The target is a structural protein from an Alphaportoglobovirus, or possibly one domain of that protein. Its site spans helices, strands and loops, and combines a hydrophobic patch with polar and charged side chains.

Target sequence: MQIPEENAKKFVTEIDKAPMQEKIAILKVYLQAKGVQLRDADAVFYTKFEHGKMLVQRFAFIYDNYAIMISLIGTKVVKGIIRLDQEGLKLINELFSHEEEEPNEKH

The binder is a 115-residue nanobody, which starts as: EVQLVESGGGLVQTGDSLRLSCAASGSIFGALLMAWFRQAPGKQRELVARVFRNGGTNYADFAKVRFTISRDTAKQTVYLQMSSLRPEDTAVYYCAVYKDNELYWGQGTQVTVSS

The predicted pose of the binder on its target:
């Protein structure tokens, strides 16, 4: 199921603006439209940065022994899976270290 | 540099509750997670529960209903509240902190659950 690029941009913008609980809810709707479904996670990390002028928003959805990484590169969805062994924990720590907490708001 | 001291273990009866504490000396500011592991005689050390720095928690299947991990950031302390204890929960319980890409361990506290 494809959605128009204009609508995709609106989703990405709303995810960027929303507080964390709402980010996750909006993201899940967007992912479903892109054919990706995620079950509820035990914890979710979020960070964003700009690469060039493109906004990258990255989520780590934490489960029992693995995490699912969702990267929004502009409107493109990239999904990865990381085992939560020593190397996976190192990657999570490094990718989200500069966003130690969601910006000043508790969720 | 981080040192961890567990307390609260002991001998209890089936059905009892017990609260474990782990106090950190040295700063744990910025640590990715704090966790409890356990190791029963003849078994490998296994995760019980962990709390991430953003507050999210994650439990082994055997712990999801009966155990609660919590954290007091001001006191640099992590807790494990255990309820409805069973003989199979008998183990040495270890506190761990992941900071600076290193995993720090306490020396462990023995929990023994009798029938």
């Amino acid at each position: 199921m494809q959605i128009p690029e204009e609508n995709a941009k609106k989703f990405v913008t709303e995810i960027d603006k929303a507080p964390m609980q709402e980010k996750i809810a909006i993201l899940k709707v967007y992912l479903q439209a892109k054919g990706v479904q995620l079950r509820d996670a035990d914890a979710v990390f979020y960070t964003k940065f700009e690469h060039g002028k493109m906004l990258v928003q990255r989520f780590a959805f934490i489960y029992d022994n693995y995490a699912i990484m969702i990267s929004l590169i502009g409107t493109k969805v990239v999904k990865g899976i990381i085992r939560l062994d020593q190397e996976g924990l190192k990657l999570i720590n490094e990718l989200f270290s500069h966003e130690e907490e969601e910006p000043n708001e508790k969720h | 540099e981080v040192q961890l001291v567990e307390s609260g273990g002991g001998l209890v009866q089936t059905g009892d509750s017990l609260r474990l504490s782990c106090a950190a000396s040295g700063s744990i500011f910025g640590a990715l997670l704090m966790a409890w592991f356990r190791q029963a005689p003849g078994k490998q050390r296994e995760l019980v529960a962990r709390v991430f720095r953003n507050g999210g928690t994650n439990y082994a299947d055997f712990a999801k209903v009966r155990f609660t991990i919590s954290r007091d950031t001001a006191k640099q302390t992590v807790y494990l509240q255990m309820s409805s204890l069973r003989p199979e929960d008998t183990a040495v319980y270890y506190c761990a902190v992941y900071k600076d890409n290193e995993l720090y361990w306490g020396q462990g506290t023995q929990v023994t659950v009798s029938s």

Residues are numbered sequentially along each chain, not by an antibody convention. Every structure and binding effect described here is computed, not measured.

In the starting model, binder L32 in CDR1 and F52 in CDR2 cover the hydrophobic patch around target F45. CDR2 also hydrogen-bonds to the target's backbone, while CDR3 meets the helix bearing target L89, K90 and N93. Each variant is built on and compared with the template, meaning the best design so far.

Say we engineer T57Y into the binder. Is the expected result a gain, a loss or no real change in binding?

Prediction: Loss. T57 in CDR2 only grazes target D42, and the tyrosine variant cannot be placed reliably on the target. So faint a contact does not explain the loss. The template keeps threonine.

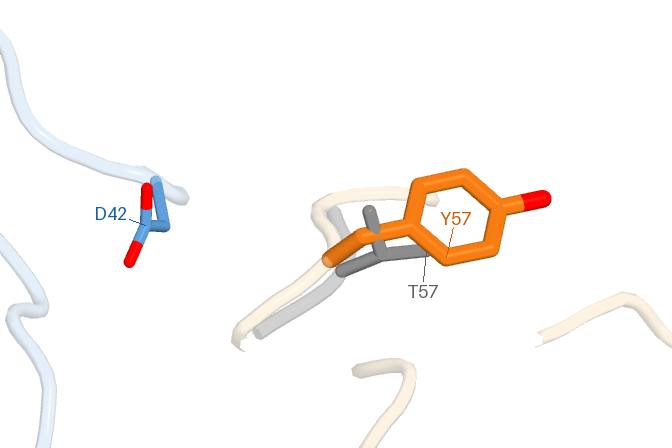
T57Y beside target D42, with the old side chain in gray, the new one in orange and the target in blue. Here and below, any dashes link polar atoms that lie close in one sampled model; some don't hold up in repeat predictions, and the text doesn't count them.

How would you summarise the modelled consequence of R50H?

Prediction: Greatly reduced binding, so R50 stays. This CDR2 arginine hydrogen-bonds to the backbone of target D64. Histidine is shorter and may not reach that far, though the variant gives no dependable structure to check.

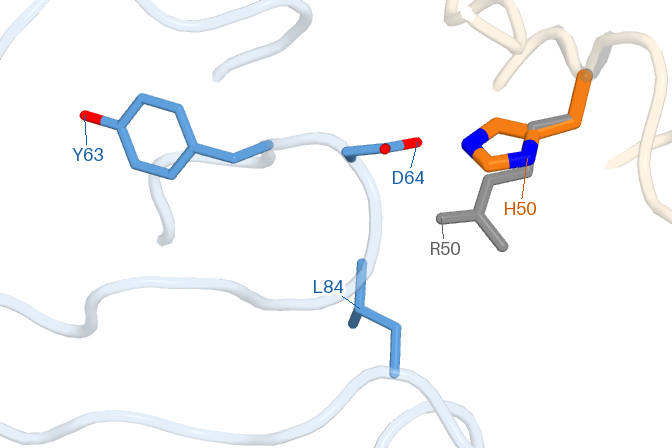
R50H overlaid on the template's pose, near target Y63, D64 and L84.

How does R50I fare compared with the template?

Prediction: It fares far worse and is dropped. Its placement is uncertain, but an isoleucine side chain cannot donate the hydrogen bond to target D64. Together with histidine, it suggests that this position needs both length and a donor group.

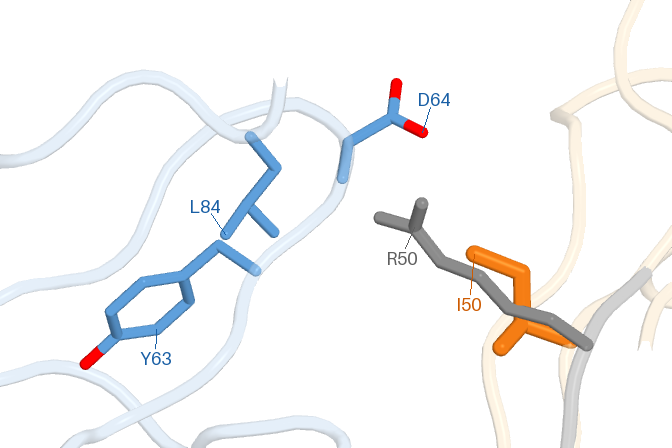
R50I overlaid on the template's pose, with target Y63, D64 and L84.

Suppose we introduce F29S+N101Y. Gain, loss or no real change?

Prediction: A large loss, and neither substitution is kept. F29 in CDR1 merely brushes target E100, whereas N101 in CDR3 rests against target K90 and hydrogen-bonds to N93. No convincing complex emerges. Losing the asparagine's bond is a plausible cause, but the two effects cannot be separated.

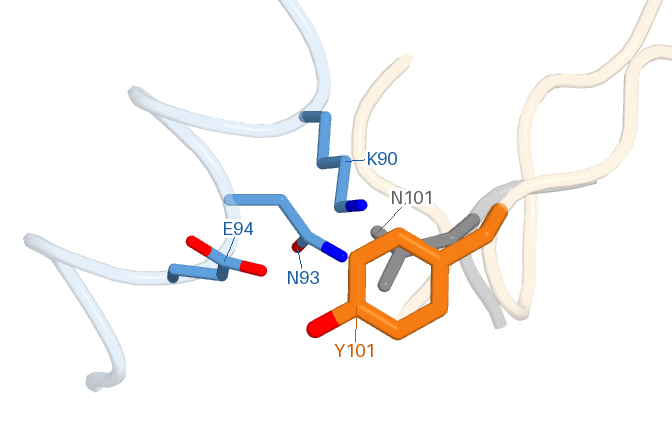
N101Y with target K90, N93 and E94.

In brief, what is L32W expected to do to binding?

Prediction: Sharply reduced binding, so leucine remains. Binder L32 nestles among target F45, L89, I92 and N93. The variant has no well-defined position on the target, perhaps because the indole ring is too bulky for this space.

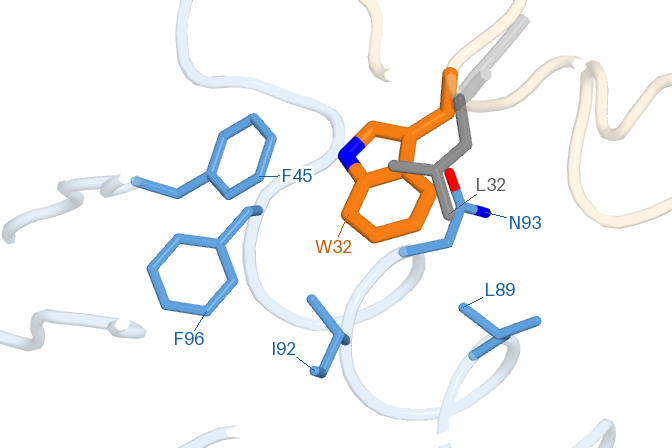
L32W among target F45, L89, I92, N93 and F96.

How does F29Y+R53F compare with the template?

Prediction: It fares far worse and is set aside. Binder F29 has little contact to lose, but R53 in CDR2 hydrogen-bonds to target N93 and the backbone of F96. A phenylalanine side chain can make neither bond. That may account for the result, although the new contacts are unresolved and F29Y could contribute.

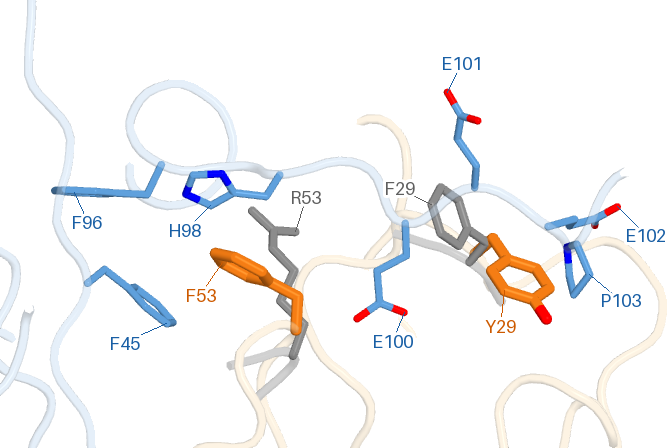
F29Y+R53F with target residues including F45, F96, E100 and E101.

Say we make L32V. Gain, loss or no real change?

Prediction: A large loss, so L32 is retained. No trustworthy arrangement is found. Valine is hydrophobic but shorter, and may leave a gap against target F45, L89 and I92. With both a larger and a smaller residue faring badly, shape appears to matter here.

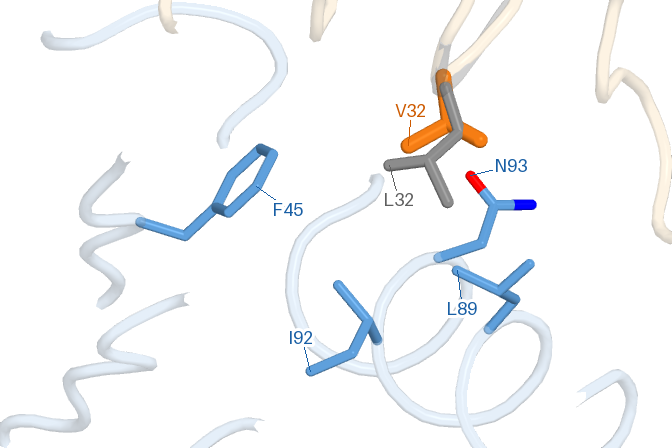
L32V superimposed on the template's pose, among target F45, L89, I92 and N93.

How would you sum up the computed effect of L103W?

Prediction: Enhanced binding. L103 in CDR3 makes no consistent contact with the target, whereas tryptophan lies against target L89 and hydrogen-bonds to Q86. Its broad ring and NH group probably suit this partly hydrophobic, partly polar stretch of helix. L103W joins the template.

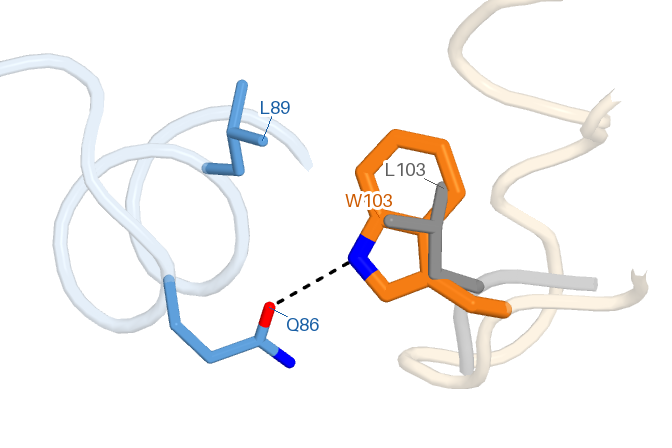
L103W beside target Q86 and L89.

How does N58K fare against this updated template?

Prediction: It fares far worse and is not carried forward. N58 in CDR2 sits against target D42 and hydrogen-bonds to the backbone of Y63. A positive charge looks attractive near target D42 and D64, yet the variant settles into no reliable complex. Lysine may give up the amide's contacts without replacing them.

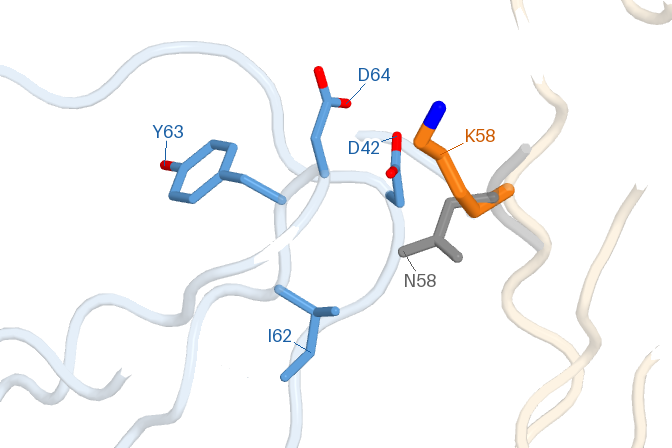
N58K near target D42, I62, Y63 and D64.

Suppose we put G56P into the binder. Gain, loss or no real change?

Prediction: A large loss, so glycine stays. G56 only skims target D42, A43 and N104, and the proline's contacts cannot be established. The cause may lie within CDR2 itself, since glycine allows backbone angles that proline forbids.

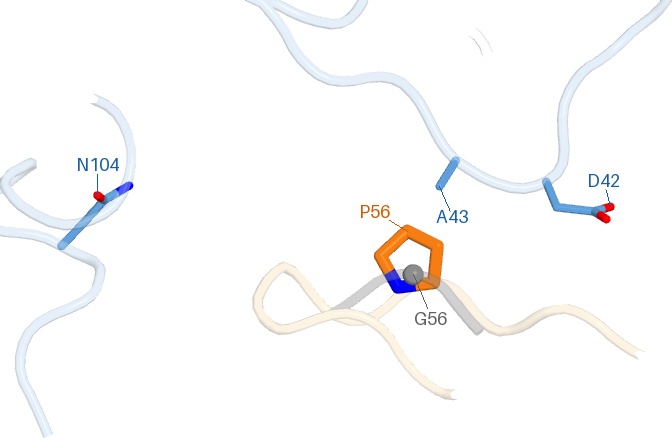
G56P with target D42, A43 and N104.

What is the modelled binding consequence of D100E?

Prediction: Essentially unaltered binding. Both acidic residues at this CDR3 position make only glancing contact with target N93, so the extra methylene seems to matter little. The template keeps D100.

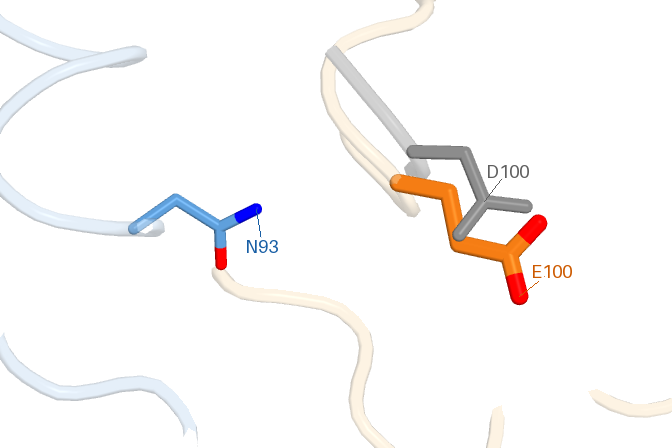
D100E next to target N93.

How does Y98E fare relative to the template?

Prediction: It fares far worse, and tyrosine is retained. Y98 in CDR3 leans on target L89 and N93, while the glutamate variant has no clear placement. A charged carboxylate is probably a poor replacement for an aromatic ring against leucine.

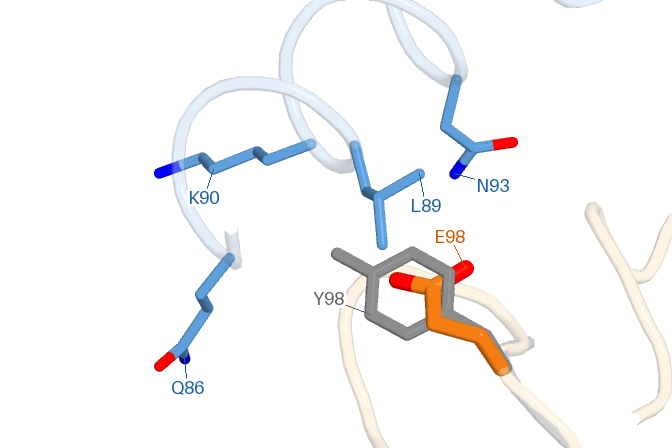
Y98E with target Q86, L89, K90 and N93.

Say we engineer F52L+Y59L together. Gain, loss or no real change?

Prediction: A large loss, and both CDR2 substitutions are discarded. Binder F52 presses against target F45 and I62, while Y59 hardly meets target D64. Reduced hydrophobic coverage at position 52 is a reasonable guess, but the variant's structure is uncertain and neither substitution is tested alone.

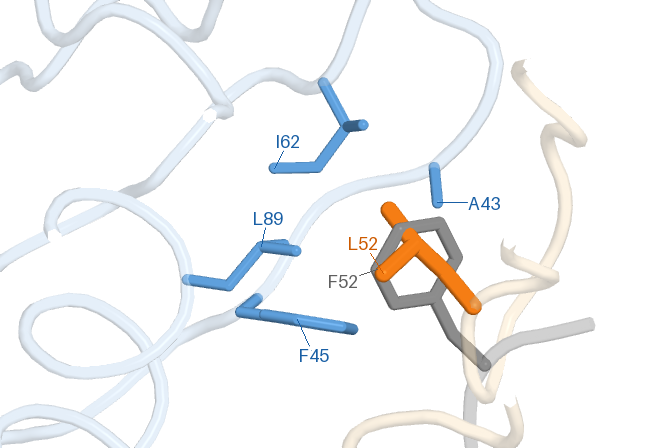
F52L among target A43, F45, I62 and L89.

How would you summarise the expected effect of F52W+T57Y?

Prediction: Enhanced binding. Binder W52 keeps phenylalanine's contacts with target F45 and I62 and extends to A43, L84 and L89. Y57, like threonine, only grazes target D42. Nearby, binder N58 trades its hydrogen bond to the backbone of target Y63 for one to D42.

The wider hydrophobic contact is the likelier explanation, since T57Y alone is unfavorable in the starting design, but F52W is not tested separately. Both substitutions enter the template.

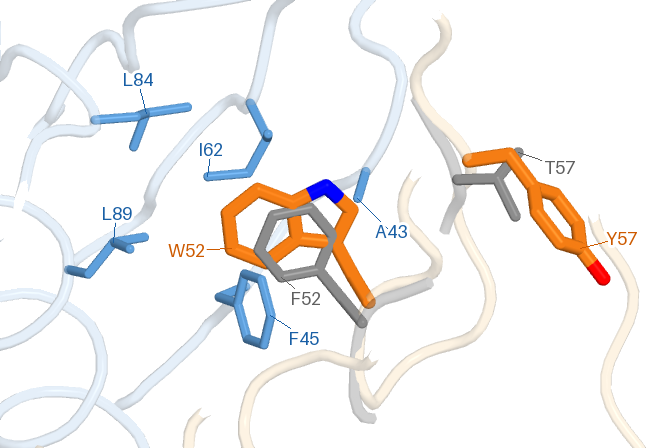
F52W+T57Y with target A43, F45, I62, L84 and L89.

How does L32W fare on the template that now carries W52, Y57 and W103?

Prediction: It fares far worse, and leucine stays. Binder L32 still fits against target F45, L89, I92 and N93, and tryptophan again yields no credible complex. The substitutions elsewhere apparently make no room for it.

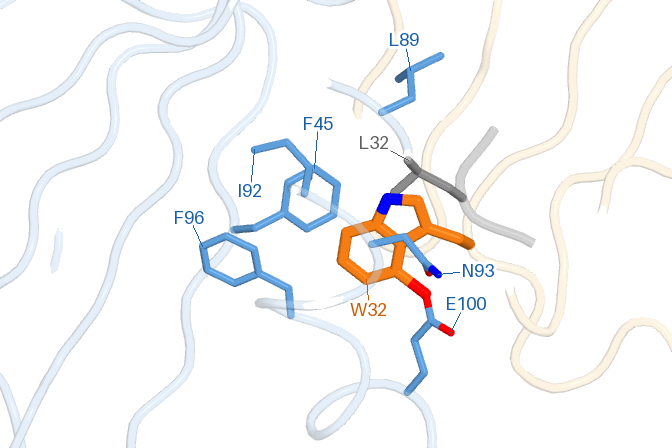
L32W with target F45, L89, I92, N93, F96 and E100.

In brief, what is the computed consequence of N58R?

Prediction: Enhanced binding, and N58R is kept. Where asparagine contacts and hydrogen-bonds to target D42, arginine lies against both D42 and D64 and forms salt bridges with them. Binder R50 also gains a salt bridge to target D42, and binder D61 no longer sits near the like charge of target D64. In exchange, binder L33 loses contact with target L89, and binder K64 loses its salt bridge to target D64.

Given the N58K result, charge alone seems insufficient. Arginine's broad guanidinium group may span the aspartates better than lysine's amine, although the two variants also have different templates.

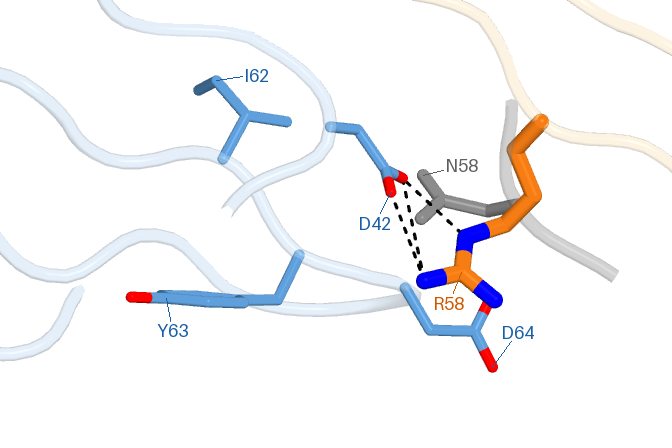
N58R near target D42, I62, Y63 and D64.

The best design overall carries F52W+T57Y+N58R+L103W. It is predicted to be far better than the start, with moderate confidence in its modelled interface.

Final sequence: EVQLVESGGGLVQTGDSLRLSCAASGSIFGALLMAWFRQAPGKQRELVARVWRNGGYRYADFAKVRFTISRDTAKQTVYLQMSSLRPEDTAVYYCAVYKDNEWYWGQGTQVTVSS

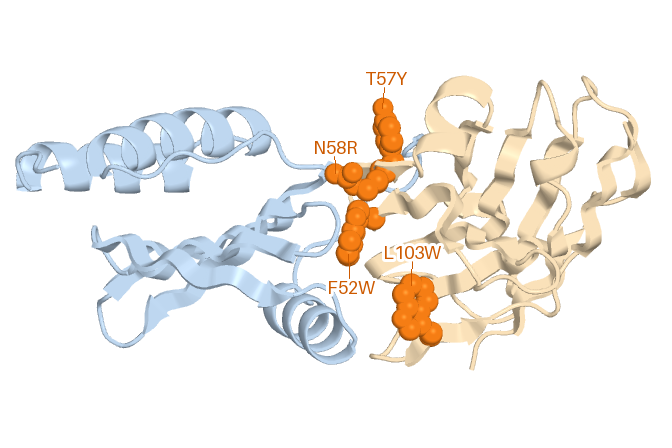
The whole final complex, with the target in pale blue, the binder in pale orange and the side chains from F52W+T57Y+N58R+L103W as orange spheres.

For this target, the predictions favor a closely fitted hydrophobic center: leucine at binder position 32 against target F45 and I92, and a large aromatic at 52, with tryptophan (tested alongside Y57) reaching target L84 and L89. Binder Y98 and W103 add aromatic contact with target L89. That packing by W103 persists in the final model, whereas its hydrogen bond to target Q86 does not.

Around this center, the predictions favor arginines at binder positions 50 and 58, facing target D42 and D64. The best design also keeps hydrogen bonds from binder R53 and N54 to the target's backbone, and from binder N101 to the helix, though none of these positions is tested alone. The substitutions they disfavor are tryptophan or valine at 32, shorter side chains at 50, proline at 56, lysine at 58, glutamate at 98 and T57Y on its own.